# Binder design against large ribosomal subunit protein uL10

The target is bacterial large ribosomal subunit protein uL10.

Target sequence: MPSERKIQQLKRLKQFLEENKGIIFTDHTGTSVDELTRFRKELAKADASFHIIKNNLLKLAWKEVKNEEIDETLLVGPTSALFTGNDISTGARILKKYIKEMQKPVPKVIYFDRSFYPDDKLDFFSSLPTENELHAQLVGRLQSPISGLVFALSGVMRNLVSVINQIKEEKQ

Starting minibinder sequence: SVEEILEEIAEIDPELAQAMKEIYEEKEARIEAAGEDKELQESILKEYVSALMRALYEFIRRMNQ

In silico complex, binder last:
Amino acid sequence: MPSERKIQQLKRLKQFLEENKGIIFTDHTGTSVDELTRFRKELAKADASFHIIKNNLLKLAWKEVKNEEIDETLLVGPTSALFTGNDISTGARILKKYIKEMQKPVPKVIYFDRSFYPDDKLDFFSSLPTENELHAQLVGRLQSPISGLVFALSGVMRNLVSVINQIKEEKQ
Amino acid sequence: SVEEILEEIAEIDPELAQAMKEIYEEKEARIEAAGEDKELQESILKEYVSALMRALYEFIRRMNQ
């Protein structure tokens, strides 16, 4: 019989799946409670969150929200989800920092914009500019002379060229 | 210049270059029409960045498949 707690966990998980375009699935094995607490606090400052998820619950919530079966290779071993909020790059940067410092949590797979990516794409996603970063660059230029505004608009598009070239090089 | 940037993108993916060109041209027309209205200009630039990022995300998805 499903408990009231399990029903609430499912409801909350479905909400996270609906609200987040990006999810980084990790294995938290070997990560201490203190380490997870620090990680969660840093993610919260970036409007991201980190949750340990039972695999059976994830399978059920995924089917109900995405109308597809989740890849069962994700369901081997402990699973945690980093929900990235409005952009994937900030969450990816924070995870990359913690992996560099502590070797944990270990990324399993990246879900973004309805597609799965292998864990070795973490560096790529961490390098993407955020909408907020690009918008802040443009807004700061609105109070400058007209020539400054034209230059800033070209600069945003040039920043994206670097990302586009990186994608091309990685596919070759 | 923006034209040079779009040519660089077109060498990589013409569909993305076309999408970004249309987004840029729409933004330019809307900015010109907004005149000195700073709040409207800011709103238009927010939409411009969002549209560029959506086009980029679609390109990333196509390259992943």

All structures and binding effects here are computed predictions, not measurements.

## Design 1: Glu42→Gly/Ser50→Ala/Arg61→Met

These mutations fall in the third helix of the starting binder, which serves as the reference (the best design so far). It has no reliable placement on the target, so the old residues have no assignable contacts. The variant is predicted to bind less avidly than the reference. Its placement is also uncertain, leaving no structural explanation.

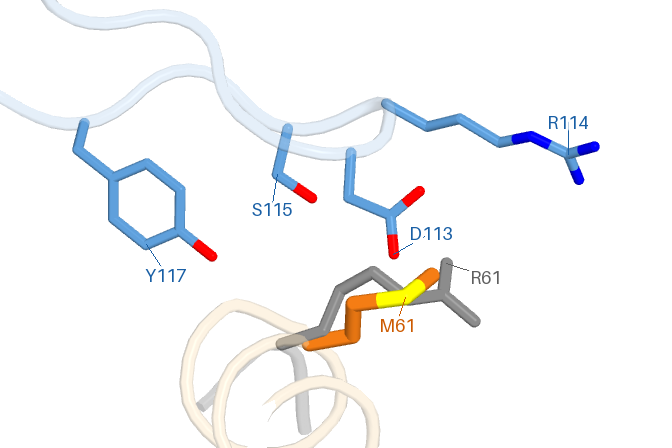
Arg61→Met near target Asp113, Arg114, Ser115 and Tyr117, with the old side chain gray, the new one orange and the target's residues blue. In every panel, a dashed line is a polar contact in that particular model; the text counts only contacts that most of the models share.

## Design 2: Glu8→Gln

Binder Glu8, in the first helix, has no known target partner. Predicted binding shows essentially no change from the reference. Glutamine removes a charge while keeping a similar shape, and the binder still finds no convincing position.

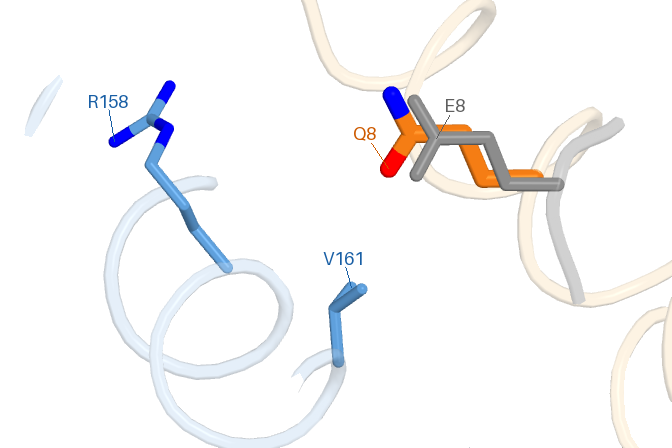
Glu8→Gln beside target Arg158 and Val161.

## Design 3: Leu16→Ala/Ile60→Leu/Asn64→Ser

Binder Leu16 lies in the second helix, and Ile60 and Asn64 in the third, all without established contacts. The variant is expected to associate less readily than the reference. The complex remains poorly defined, so the cause is unclear.

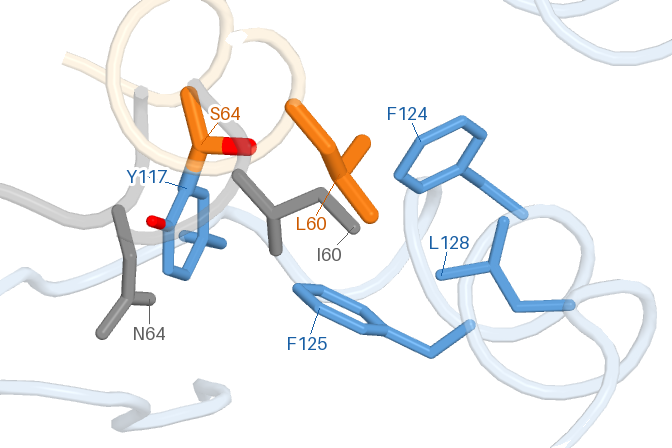
Ile60→Leu/Asn64→Ser near target Tyr117, Phe124, Phe125 and Leu128, with the old binder superimposed on the new pose.

## Design 4: Glu28→Lys/Glu32→Ile/Ile60→Arg

Two glutamates in the binder's second helix change along with Ile60 in the third; none has a defined partner beforehand. The variant is predicted to bind far more avidly and becomes the reference.

The binder now takes up a definite position. Its Lys28 and Ile32 rest against target Val150, while Arg60 lies along target Tyr117, Phe124 and Ile167 and forms a salt bridge with Glu170. Removing carboxylates from beside a nonpolar surface may help, as may arginine's long reach, but the contributions cannot be separated.

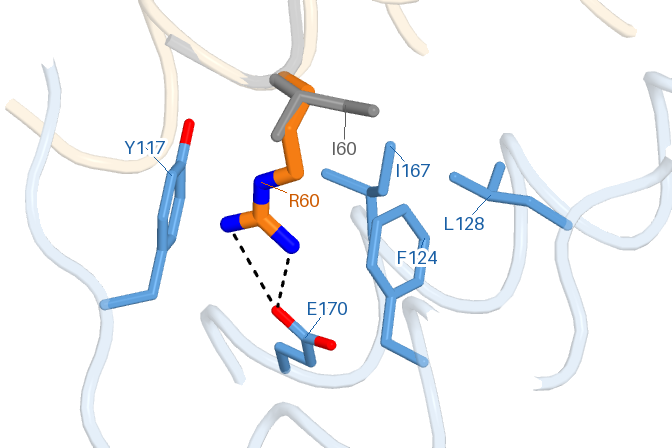
Ile60→Arg among target Tyr117, Phe124, Leu128, Ile167 and Glu170.

## Design 5: Leu56→Gln

Binder Leu56, in the third helix, touches target Val163. The prediction is a large regression from the reference. Gln56 still reaches Val163 and adds target Ile167, while contacts shift elsewhere, including the loss of binder Met53 against target Leu160. An amide among aliphatic side chains probably gives up water without finding replacement hydrogen bonds.

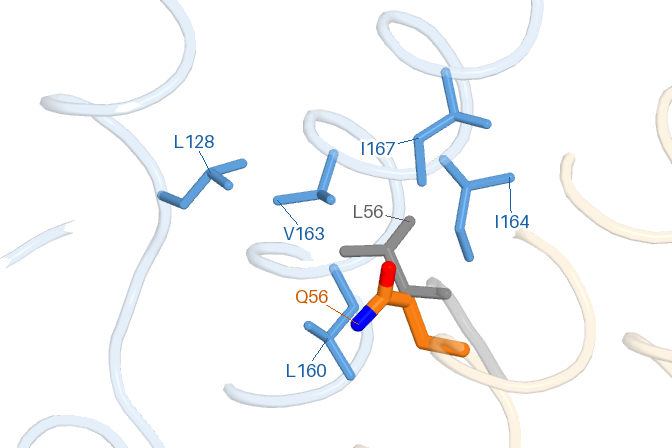
Leu56→Gln with target Leu160, Val163, Ile164 and Ile167.

## Design 6: Arg60→Met

Binder Arg60 contacts target Tyr117, Phe124 and Ile167 and pairs with Glu170. The methionine variant is expected to associate more readily and takes over as the reference.

Met60 gives up Tyr117 and the salt bridge, keeps Phe124 and Ile167, and gains target Phe112 and Phe125. A flexible, uncharged side chain seems to suit this aromatic cluster well enough to outweigh the lost ion pair.

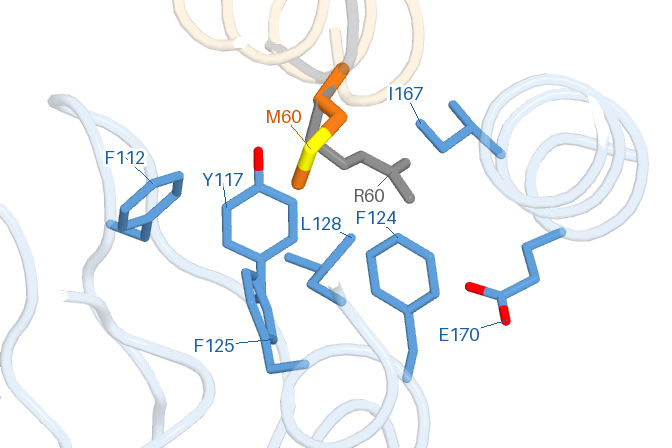
Arg60→Met among target Phe112, Tyr117, Phe124, Phe125, Ile167 and Glu170.

## Design 7: Ile9→Leu

Binder Ile9, in the first helix, sits against target Val161 and Ile164. The variant is predicted to bind about as well as the reference, which stays in place. Leu9 keeps Val161 but loses Ile164, which binder Leu56 now touches, and binder Glu8 gains a hydrogen bond to target Asn165. Such small rearrangements may offset one another.

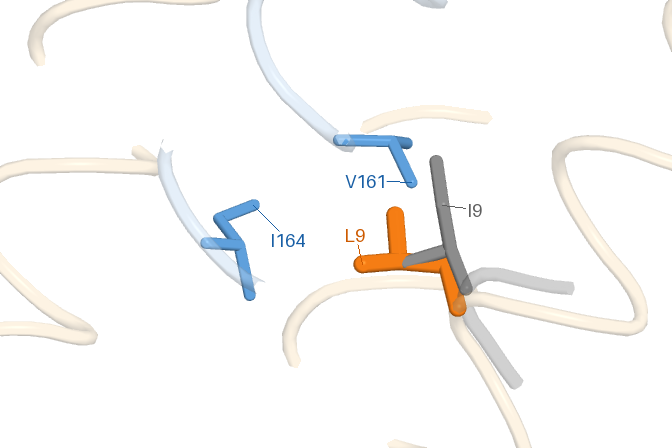
Ile9→Leu beside target Val161 and Ile164.

## Design 8: Glu11→His/Leu45→Glu/Val49→Lys

Binder Glu11 makes no consistent target contact. In the third helix, Leu45 meets target Leu138, Leu142 and Leu149, and Val49 meets target Glu131, Leu134 and His135. Computed binding falls far below the reference, and the binder loses its defined position. Charges at two nonpolar contact positions are the likely cause, particularly a carboxylate facing leucines, though neither is tested alone.

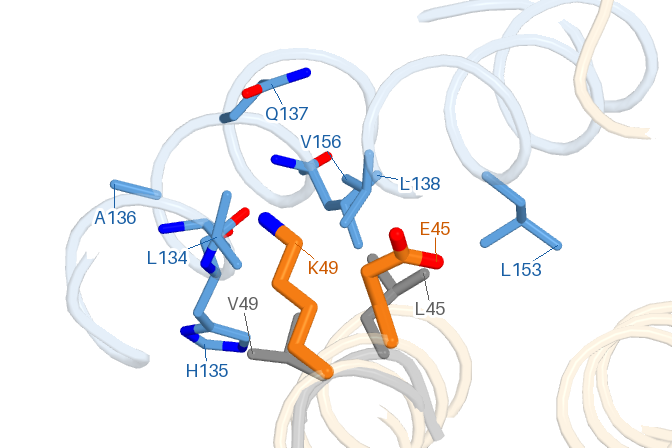
Val49→Lys/Leu45→Glu near target Leu134, His135, Leu138 and Leu153, with the variant superimposed on the earlier design's pose.

## Design 9: Tyr48→Trp/Leu56→Ala/Asn64→Lys

Binder Tyr48 lies against target Leu138, Leu153 and Val156 and hydrogen-bonds to the Leu153 backbone. Binder Leu56 touches target Val163 and Ile167, while Asn64 touches target Tyr117 and bonds to the Phe116 backbone. The variant is expected to associate far less readily than the reference.

No dependable placement survives. Tryptophan may crowd the tyrosine site, alanine may leave a cavity, and lysine may miss the backbone bond; any of these could contribute.

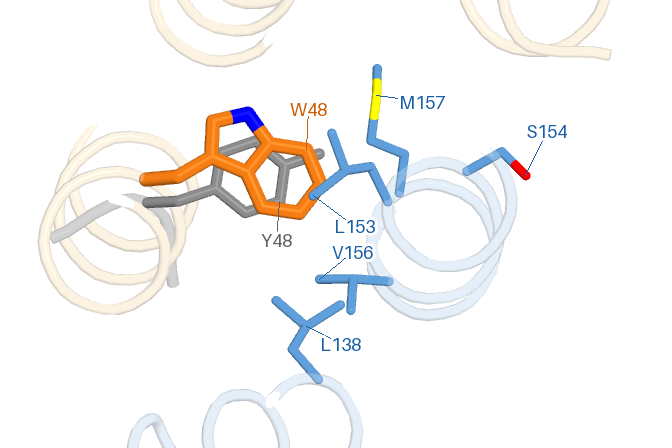
Tyr48→Trp with target Leu138, Leu153, Val156 and Met157.

## Design 10: Met20→Ile/Lys46→Leu/Tyr48→Gln

Binder Met20, in the second helix, contacts target Met157 and Ile164, and Lys46 touches target His135. Binder Tyr48 spans target Leu138, Leu153 and Val156. The variant is predicted to bind far less avidly than the reference.

Leu46 retains His135, but Ile20 loses Ile164. Gln48 keeps its contact and backbone hydrogen bond with Leu153 while losing Leu138 and Val156. Reduced nonpolar coverage at binder positions 20 and 48 is a plausible reason.

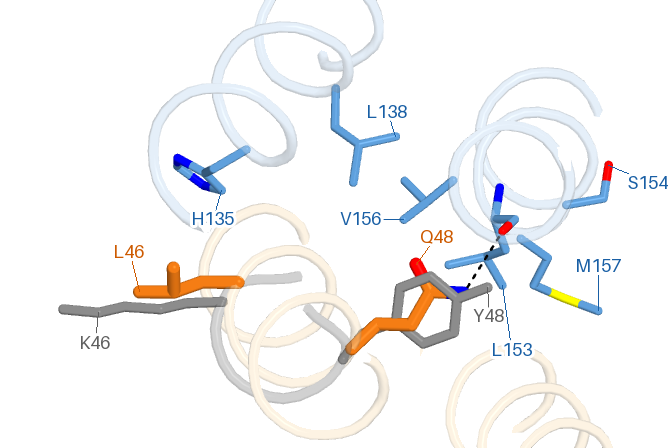
Tyr48→Gln/Lys46→Leu near target His135, Leu138, Leu153 and Val156.

## Design 11: Ile5→Met/Tyr48→His/Val49→Ile

Binder Ile5, in the first helix, touches target Ser154, Met157 and Arg158. Binder Tyr48 occupies its site by target Leu138 and Leu153, and Val49 faces target Glu131, Leu134 and His135. The model indicates a large step down from the reference.

Met5 trades Ser154 for target Val161, and Ile49 adds target Val156. His48 preserves the backbone hydrogen bond but, like glutamine, fails to reach Leu138. This suggests that the bond alone cannot replace tyrosine's ring, although the accompanying mutations may share responsibility.

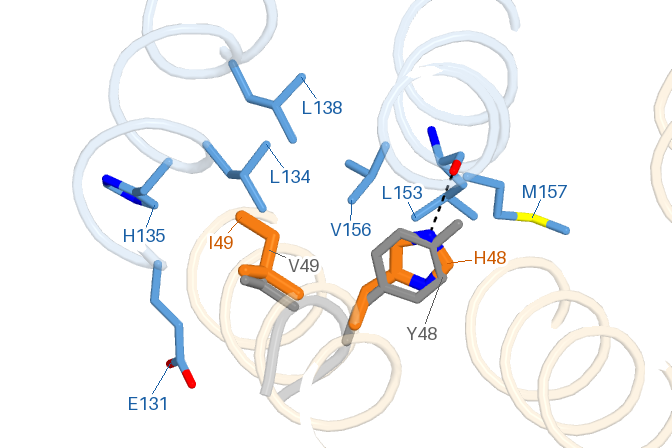
Val49→Ile/Tyr48→His with target Glu131, Leu134, His135, Leu138, Leu153 and Val156.

## Design 12: Leu45→Asn

Binder Leu45 nestles among target Leu138, Leu142 and Leu149. The variant is predicted to associate far less readily than the reference. Asn45 keeps only Leu138, and nearby binder Glu42 and Tyr48 also lose contacts. This single mutation suggests that the leucine cluster needs a hydrophobic partner, consistent with the glutamate in design 8.

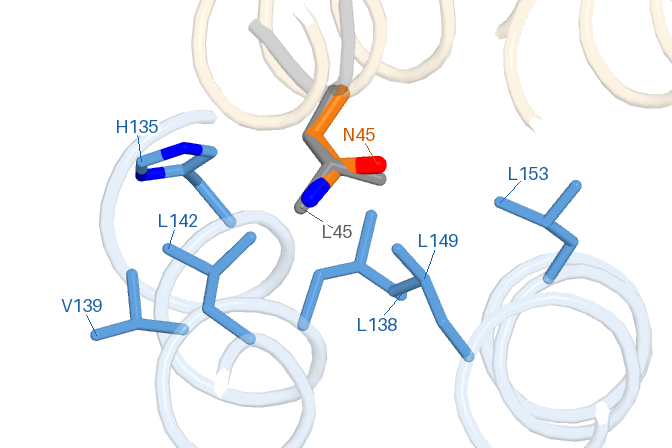
Leu45→Asn among target Leu138, Val139, Leu142 and Leu149.

## Design 13: Ile12→Val/Val49→His/Leu56→Phe

Binder Ile12, in the first helix, contacts target Ile164, Asn165 and Lys168. Binder Val49 touches target Glu131, Leu134 and His135, and Leu56 touches target Val163 and Ile167. The variant is expected to bind far less avidly than the reference.

Val12 loses Asn165, His49 loses His135, and the hydrogen bond from binder Ser50 to Glu131 disappears. Phe56 adds target Leu128 and Ile164, so touching more residues does not guarantee a better prediction. The bulkier rings may disturb the third helix's fit.

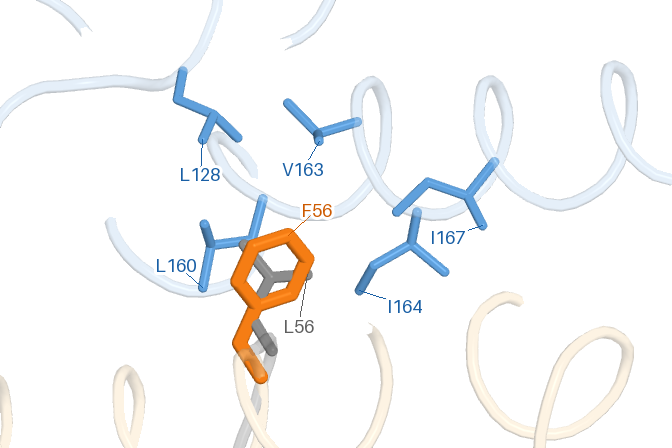
Leu56→Phe with target Leu128, Leu160, Val163, Ile164 and Ile167.

## Design 14: Ile32→Glu/Met60→Lys/Met63→Glu

Binder Ile32 touches target Ile146, and Met60 sits among target Phe112, Phe124, Phe125 and Ile167. Binder Met63 meets Ile167 and hydrogen-bonds through its backbone to target Lys171. Modelled binding shows a steep decline from the reference.

Glu32 only grazes target Ile146 and Val150, while Glu63 keeps its predecessor's contacts. Lys60 pairs with target Glu170 but loses Phe112 and Phe125 and approaches the like charge of target Lys121. Since arginine served here in design 4, positive charge at 60 is unlikely to be the whole explanation; the new carboxylates beside nonpolar residues probably contribute.

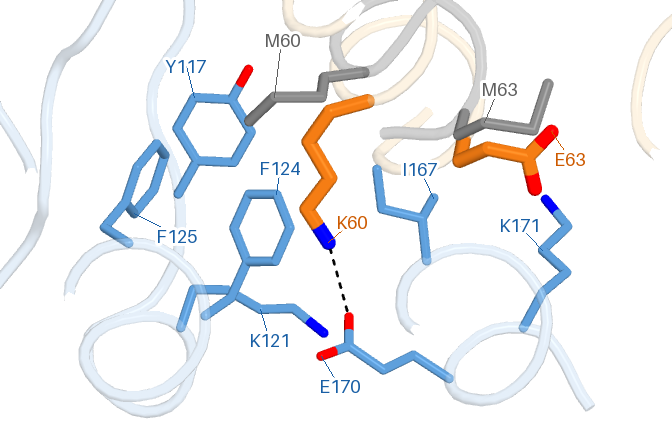
Met60→Lys/Met63→Glu near target Lys121, Phe124, Ile167, Glu170 and Lys171.

## Design 15: Ile32→Val

Binder Ile32 leans on target Ile146. The variant is expected to associate about as readily as the reference, which is retained. The shorter valine just brushes target Ile146 and Val150, suggesting that close packing here matters little.

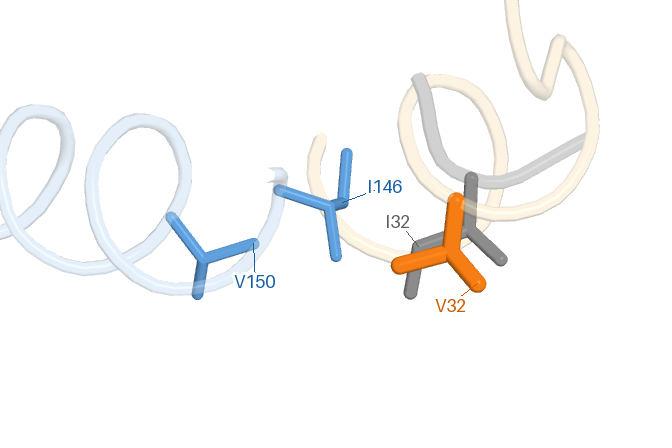
Ile32→Val beside target Ile146 and Val150.

## Design 16: Ile32→Leu/Ser50→Gln/Phe59→Met

Binder Ile32 contacts target Ile146, Ser50 hydrogen-bonds to target Glu131, and Phe59 lies against target Ile164 and Ile167. The variant is predicted to bind about as well as the reference and is not carried forward.

Leu32 adds target Val150, Met59 keeps both isoleucines, and Gln50 loses the hydrogen bond. The nonpolar swaps appear tolerated and the bond dispensable, though opposing effects could cancel.

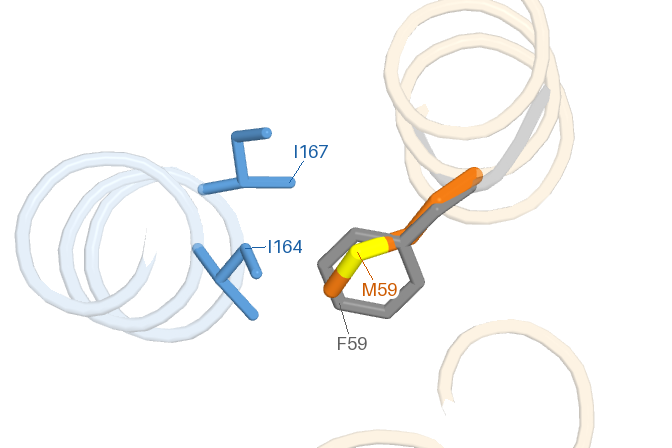
Phe59→Met against target Ile164 and Ile167.

## Design 17: Gln41→Arg

Binder Gln41, early in the third helix, skims target Leu142, Ile146 and Leu149. Predicted binding is essentially unchanged, so the reference stands.

Arg41 lies against Leu142 and Leu149 and hydrogen-bonds to the target backbone at Leu142 and Ser144. Binder Lys38 meanwhile loses its own bond to Leu142, so the arginine may largely be replacing an existing interaction.

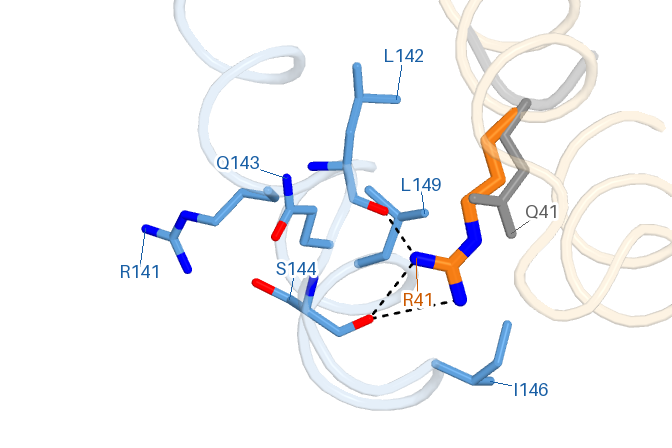
Gln41→Arg near target Leu142, Gln143, Ser144, Ile146 and Leu149.

## Final design: Glu28→Lys/Glu32→Ile/Ile60→Met

Design 6 is the best overall, carrying Lys28 and Ile32 from design 4 together with Met60. Its interface is confidently modelled, and it is predicted to bind far better than the starting binder.

Final sequence: SVEEILEEIAEIDPELAQAMKEIYEEKKARIIAAGEDKELQESILKEYVSALMRALYEFMRRMNQ

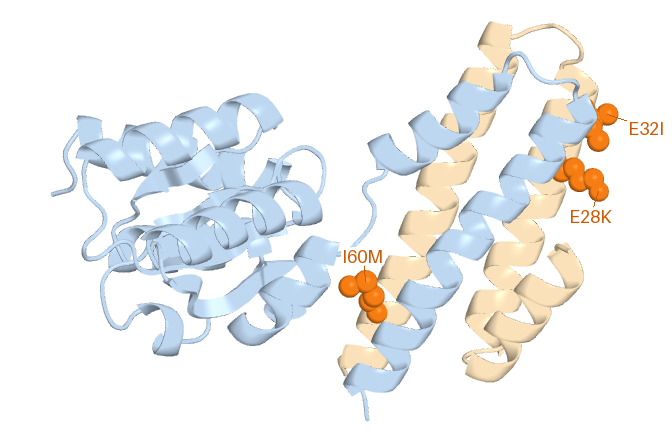
The whole final complex, with the target pale blue, the binder pale orange and the side chains that differ from the start as orange spheres.

## What the target wants from a binder

The predictions favor a long, mostly nonpolar contact along the target's helices, carried chiefly by the binder's third helix. The clearest preferences come from single mutations: leucine at binder position 45 against target Leu138, Leu142 and Leu149; leucine at 56 against target Val163 and Ile167; and methionine at 60 against target Phe112, Phe124 and Phe125. Combined mutations also point toward keeping binder Tyr48, which joins ring packing to a backbone hydrogen bond, and the compact Val49.

Binder Ile5, Ile9, Ile12 and Met20 cover the target stretch from Ser154 to Lys168, while Lys28 and Ile32 meet target Val150 and Ile146. There is predicted latitude for leucine at binder position 9, valine or leucine at 32, arginine at 41 and probably methionine at 59.

The predictions argue against polar side chains at binder positions 45 and 56 and, less directly, against size changes at 48, 49 and 56 or glutamate at 32. Added hydrogen bonds and salt bridges are not expected to make up for lost hydrophobic fit.